Student: An arginine juts from a loop of our target, a DUF433 domain-containing protein, beside a largely helical binding site. What does a 68-residue minibinder need to fit there?

The target sequence: MLASPIAIDIPLRQDPSGKIRVGGTRVLLELVIHAFQSGETAEGIVDSYPSLSLADVYAVLAYYLNHRAEIDTYVQQADAAVERIQQETEAAYPPKTLALRARLRALRNNSPRSTS

The starting binder: SKEEDRKYFDAVIKEISLLWEYYQVDSKEILSVIEEAEKLAEGVKGKDPKLYKEAMEKLEKLRKEVLQ

The predicted pose of the binder on its target:
Amino acid sequence: MLASPIAIDIPLRQDPSGKIRVGGTRVLLELVIHAFQSGETAEGIVDSYPSLSLADVYAVLAYYLNHRAEIDTYVQQADAAVERIQQETEAAYPPKTLALRARLRALRNNSPRSTS
Amino acid sequence: SKEEDRKYFDAVIKEISLLWEYYQVDSKEILSVIEEAEKLAEGVKGKDPKLYKEAMEKLEKLRKEVLQ
Repeated sequence: MLASPIAIDIPLRQDPSGKIRVGGTRVLLELVIHAFQSGETAEGIVDSYPSLSLADVYAVLAYYLNHRAEIDTYVQQADAAVERIQQETEAAYPPKTLALRARLRALRNNSPRSTS
Repeated sequence: SKEEDRKYFDAVIKEISLLWEYYQVDSKEILSVIEEAEKLAEGVKGKDPKLYKEAMEKLEKLRKEVLQ
């Protein structure tokens, strides 16, 4: 007989800025949701973000499936904020700043978010 | 110009923050590009000390977030 009641804590933490992270990691909720929506398994998500535990990923996905409208809205807002920043930064780089710009772009292109 | 310099540092700091938060770039790489941005900020200290101070404060805040 399992201990009763059976309860699972959902491993999501929201910081004061409103960002939601998984477990004790810095991995953002929207990164897990994006990977799931693109067809990755929970195991594939851990491969993309190795700091995650598989149990936490499954718990987050189960929570998502029960709160889809709320989480989809959160993810859409987070994506829009990133898009605004990228548009602002693209307009701000003059040609003479190529070295640091190129380094930042290379880091982005080789990041876990971009390679997953 | 001073306006171009301000837009540049605002963009760099925002992009480093995205690399850390959204793109999940490793902390060693983030700290290294923070240091590079600090060196560039030193270059404007004489002509725009207000921008220098503001950029250095934001970069230090980001370093602390990375190290926590």

Tutor: Every structure and outcome here is computed, with effects judged at the modelled interface rather than measured. That arginine is the target's R26, and it meets the binder's W20, Q24 and V25, where the first helix runs into a loop. Earlier in that helix, the binder lies along the target's V82, I85, T89 and Y93. Its second helix faces the target's L100, R103, L104 and L107. This design is our first reference, and each variant is built on the best so far.

Student: Is there any binding benefit from V33->A with K61->E?

Tutor: No benefit and no harm are predicted. In the second helix, V33 rests against the target's R103 and L104, which alanine hardly reaches. The binder's I16 now meets L104, perhaps compensating. Position 61, in the third helix, has no lasting target contact either way.

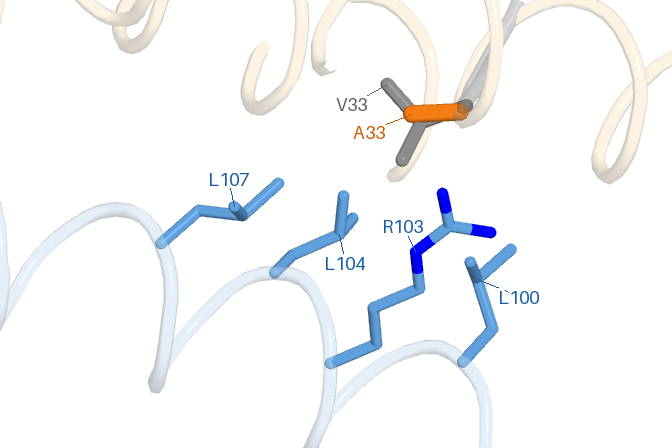
V33->A beside target L100, R103, L104 and L107, with the old side chain gray, the new one orange and target residues blue. Here and below, any dashes link polar atoms that lie close in one sampled model; the description keeps to bonds found in a majority of the models.

Student: Is W20->F with E29->K an improvement or a regression?

Tutor: Neither; it is predicted to perform on par. Phenylalanine gives up the backbone hydrogen bond and most of the packing that W20 has with the target's R26. Lysine, in the second helix, loses the salt bridge to target R103 but still touches L107. New contacts, including a salt bridge from binder E21 to target K19, may offset this.

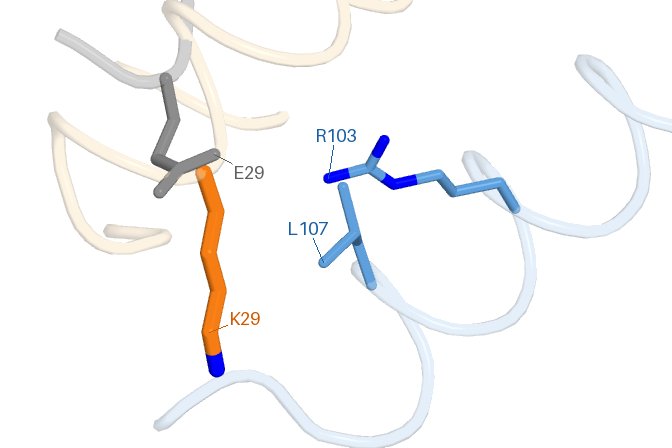
E29->K beside target R103 and L107.

Student: Choose one label for S32->E: beneficial, detrimental or neutral.

Tutor: Neutral, by prediction. This second-helix serine hydrogen-bonds to the target's R103, and glutamate makes a salt bridge instead, apparently an even trade.

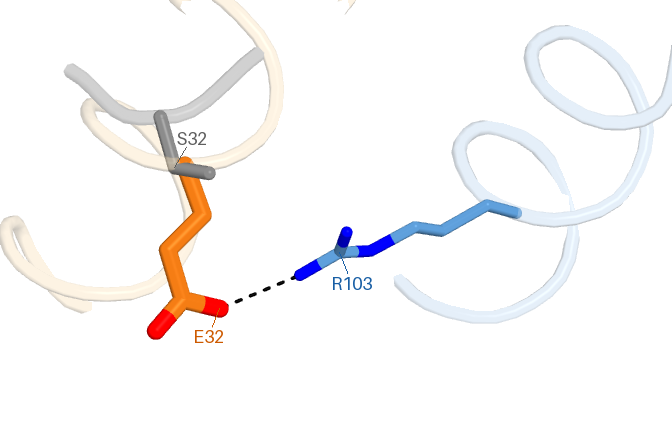
S32->E beside target R103.

Student: Does Y23->E with Q24->I make this a weaker binder?

Tutor: Yes, a far weaker one is predicted, with no reliable placement on the target. In the reference, Y23 hydrogen-bonds to target Q86 and lies against R108, S111 and R113, while Q24 sits among target R26, L31 and P112. Losing the aromatic ring is a plausible cause, but the two substitutions cannot be separated.

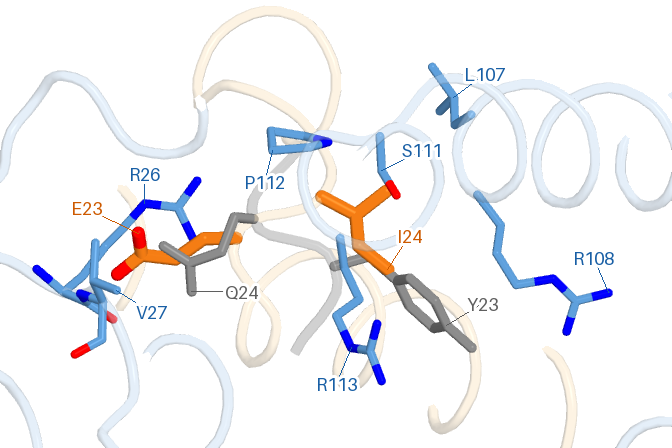
Y23->E and Q24->I laid onto the reference pose, with target R26, V27, L107, R108, S111, P112 and R113.

Student: What is K14->H with I16->N likely to do to binding?

Tutor: Likely diminish it, and the modelled pose becomes uncertain. Both sit in the first helix. K14 leans on target I85 and pairs with E88, which a shorter, mostly uncharged histidine may do poorly. I16 only grazes target L104, though asparagine could unsettle the binder's helix.

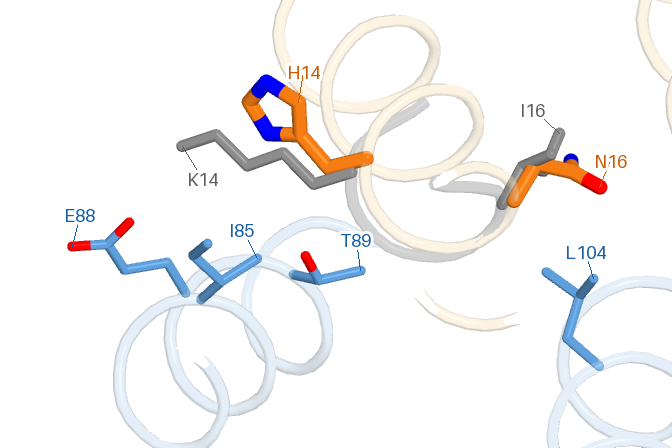
K14->H and I16->N beside target I85, E88, T89 and L104.

Student: How should A11->L rank against the reference?

Tutor: Level with it in predicted binding. This first-helix position goes from touching the target's T89 and Y93 to touching E88 and T89. The binder's K14 loses its salt bridge to E88, so the added bulk seems only to rearrange contacts.

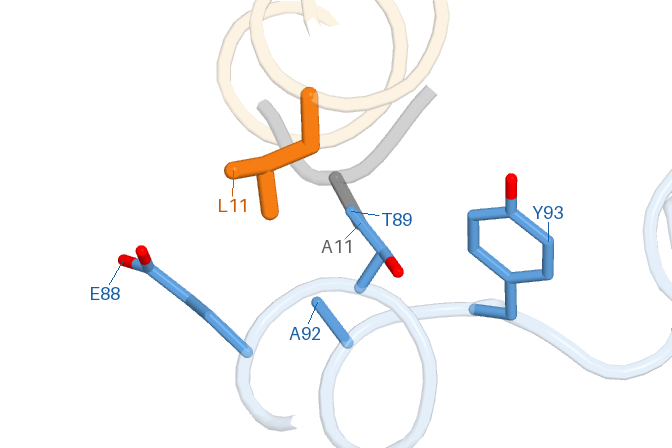
A11->L beside target E88, T89, A92 and Y93.

Student: Any binding benefit from S32->D?

Tutor: None is expected, and no harm either. Aspartate scarcely reaches the target's R103, which suggests that the serine's hydrogen bond is dispensable in this design.

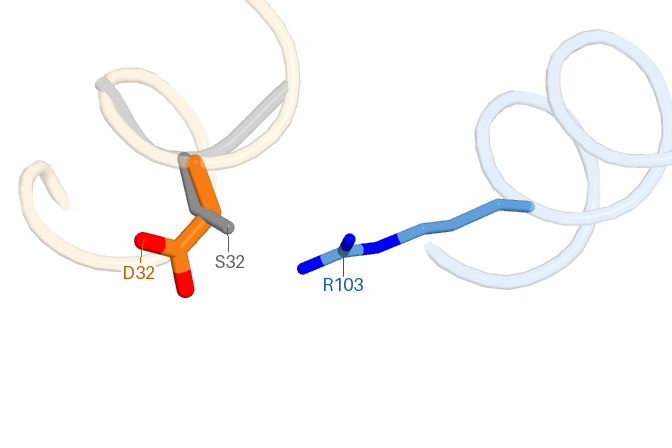
S32->D beside target R103.

Student: In terms of binding, is Q24->E an improvement or a regression?

Tutor: A predicted regression, with no dependable pose. Glutamine makes a backbone hydrogen bond with the target's R26 and nestles against L31 and P112. Glutamate is nearly the same shape, so I infer that a charge is unwelcome in this partly nonpolar spot, even next to an arginine.

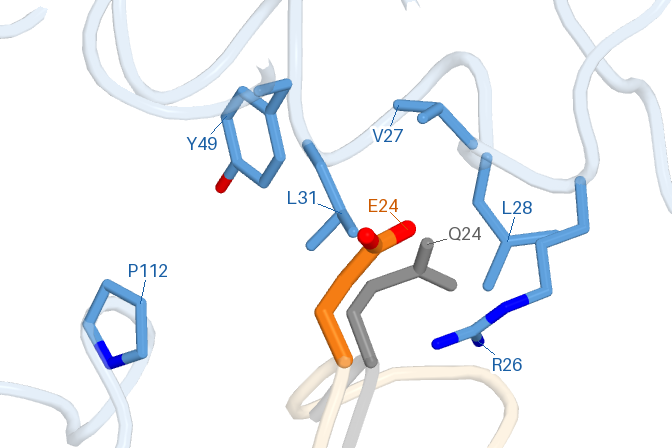
Q24->E among target R26, V27, L28, L31, Y49 and P112.

Student: Is V12->L beneficial, detrimental or neutral?

Tutor: Beneficial, by a large predicted margin. Both side chains reach from the first helix to the target's Y93 and L100, so new partners do not explain the gain. The longer leucine may fill that hydrophobic space more snugly. This variant becomes the reference, and L12 is carried forward.

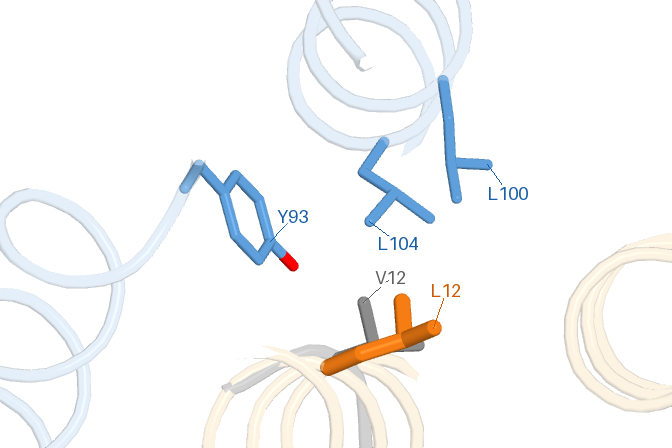
V12->L beside target Y93, L100 and L104.

Student: Might Q24->G with K28->E weaken binding?

Tutor: Yes, greatly, in the prediction. In this reference, Q24 hydrogen-bonds to the backbone of target R26 and contacts R26, L31, Y49 and P112. Glycine keeps only a faint touch on P112. Position 28, in the second helix, has no consistent target contact before or after, making the missing loop side chain the likelier cause.

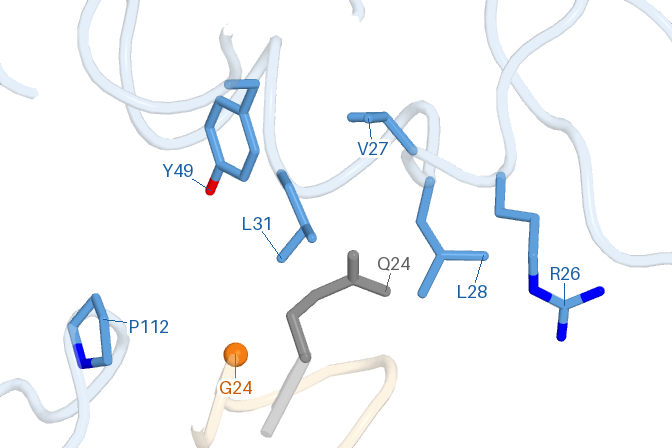
Q24->G among target R26, V27, L28, L31, Y49 and P112.

Student: What is E21->D with V33->A likely to do?

Tutor: Likely reduce binding, as modelled. Aspartate, late in the first helix, keeps the salt bridge to target R21 and adds one to K19. But alanine withdraws from target R103 and L104, and binder E29 loses its bridge to R103. Either substitution could be responsible.

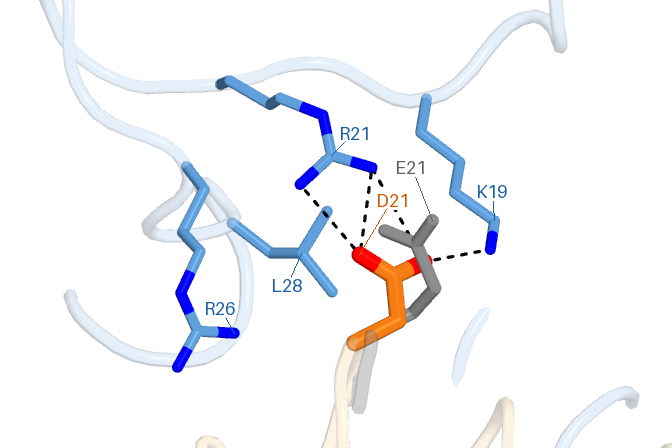
E21->D beside target K19, R21, R26 and L28.

Student: Where does K7->M with V25->D rank?

Tutor: Far below the reference in predicted binding, without a convincing pose. K7, in the first helix, only brushes target A92, whereas the loop's V25 lies against target L107 and shares a backbone hydrogen bond with R26. I suspect the charge placed beside that leucine, though the pair cannot prove it.

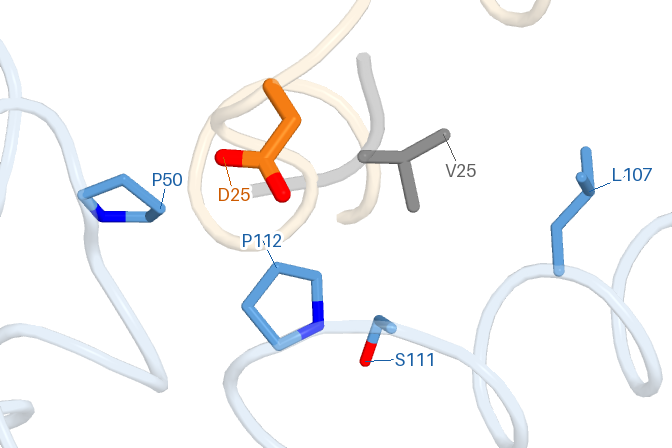
V25->D laid onto the reference pose, with target P50, L107, S111 and P112.

Student: Does K7->R with Y8->N bring any benefit?

Tutor: None. It is a predicted liability. Position 7 stays at the fringe, by target A92. Its neighbour Y8 spreads over the target's Y93, P94 and T97, while asparagine reaches only P94. The loss of the ring's broad surface probably accounts for the decline.

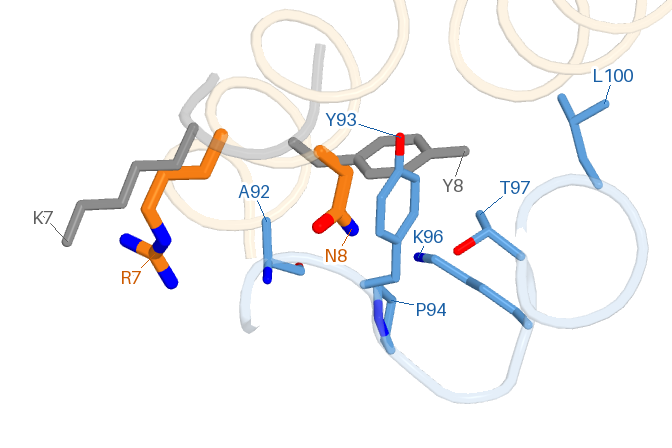
K7->R and Y8->N beside target A92, Y93, P94, K96, T97 and L100.

Student: Is Q24->G with V33->A a step forward or back?

Tutor: A large step back, by prediction, and the binder has no settled position. Both substitutions strip away packing atoms, one by the target's R26 and P112, the other by R103 and L104. Glycine may also loosen the loop, and both variants containing it fare badly.

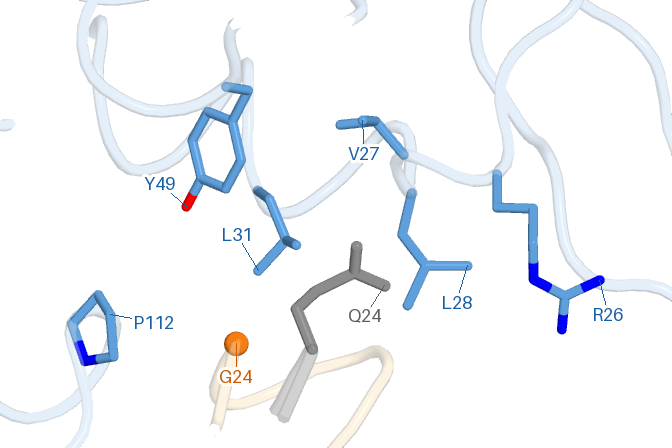
Q24->G beside target R26, V27, L28, L31, Y49 and P112.

Student: Which label fits E29->Y: beneficial, detrimental or neutral?

Tutor: Detrimental, as computed. Tyrosine keeps contact with the target's L107 but loses the salt bridge to R103. The earlier lysine variant loses that bridge without a net cost, so the ring's bulk may also matter.

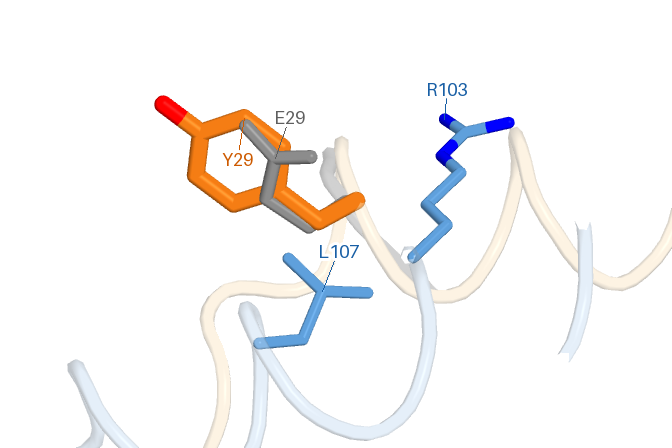
E29->Y beside target R103 and L107.

Student: Does Q24->F with E29->D make the binder weaker?

Tutor: Not weaker; it is predicted to be stronger, in fact. Phenylalanine gives up the hydrogen bond to the target's R26 backbone, keeps packing with R26, L31, Y49 and P112, and adds V27. Aspartate still touches target L107 but loses the R103 bridge. An aromatic ring in a largely nonpolar pocket is the likelier source of the gain, although neither substitution appears alone. Both join L12 in the new reference.

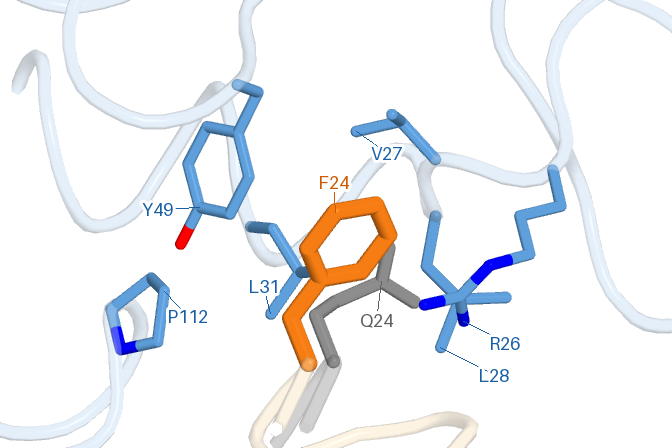
Q24->F among target R26, V27, L28, L31, Y49 and P112.

Student: What should I expect from V33->A with L40->E?

Tutor: Much lower predicted binding. Alanine again loosens contact with the target's R103 and L104. Further along the second helix, L40 only skims target L100, whereas glutamate presses against it. Removing nonpolar surface while bringing in a charge may be more than this patch tolerates.

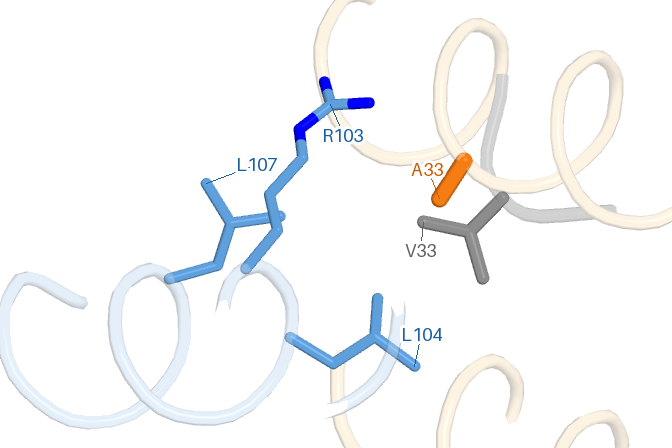
V33->A beside target R103, L104 and L107.

Student: How does S32->E with V33->A rank?

Tutor: Below the reference, in the prediction. Serine's hydrogen bond to target R103 disappears, glutamate finds no stable partner, and alanine only grazes target L104. Each substitution is tolerated in a variant of the starting design, so the cost may come from combining them or from the changed background.

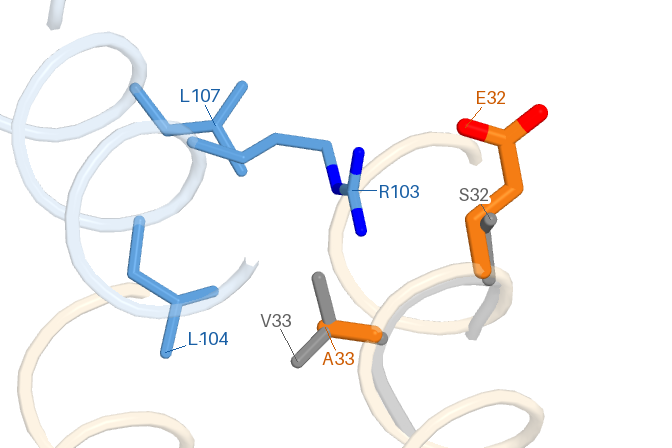
S32->E and V33->A beside target R103, L104 and L107.

Student: Any binding benefit from S32->E with L40->E?

Tutor: None; the pair is a predicted liability. E32 replaces the hydrogen bond to target R103 with a salt bridge, and position 40 remains marginal to target L100, so the contacts do not explain the drop. Both variants with E40 decline, hinting that leucine helps support the binder's own fold.

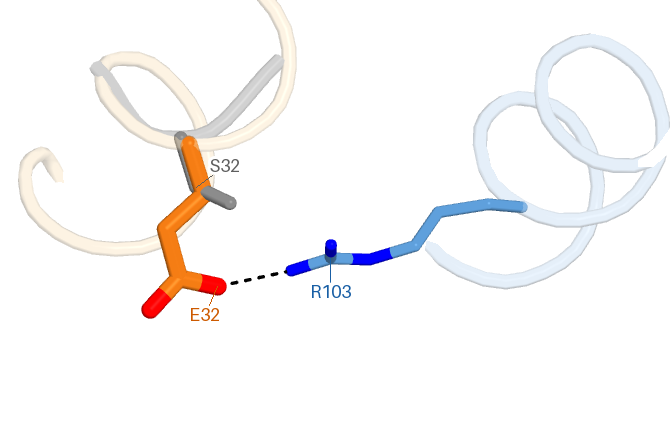
S32->E next to target R103.

Student: Which design comes out best overall?

Tutor: The one carrying V12->L, Q24->F and E29->D. Its predicted binding is far better than the starting design's, and its interface is modelled with confidence.

Its sequence: SKEEDRKYFDALIKEISLLWEYYFVDSKDILSVIEEAEKLAEGVKGKDPKLYKEAMEKLEKLRKEVLQ

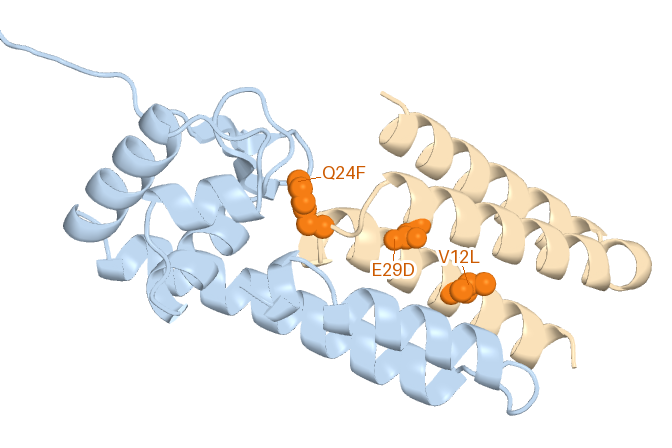
The whole final complex, with the target pale blue, the binder pale orange and the side chains from V12->L, Q24->F and E29->D as orange spheres.

Student: So what does this target want from a binder?

Tutor: The predictions favor well-fitted nonpolar side chains at two binder positions. The clearest is leucine at 12, against target L100. The other is phenylalanine at 24, among target R26, V27, L31, Y49 and P112, though its gain comes paired with aspartate at 29.

On the evidence of paired substitutions, they also favor keeping tyrosine at 8 over target Y93 and P94, tyrosine at 23 by target Q86 and R113, and valine at 25 against target L107. Valine is the safer choice at 33, as is leucine at 40. Around this packing, the binder's K14, E21 and E36 form salt bridges with the target's E88, R21 and R103, respectively, but variants with new salt bridges show no predicted gain.

They argue against glutamate or glycine at 24 and tyrosine at 29, and, less directly, against acidic side chains at 23, 25 and 40. They also counsel caution with alanine at 33, which is tolerated once but accompanies a decline whenever another interface position changes with it.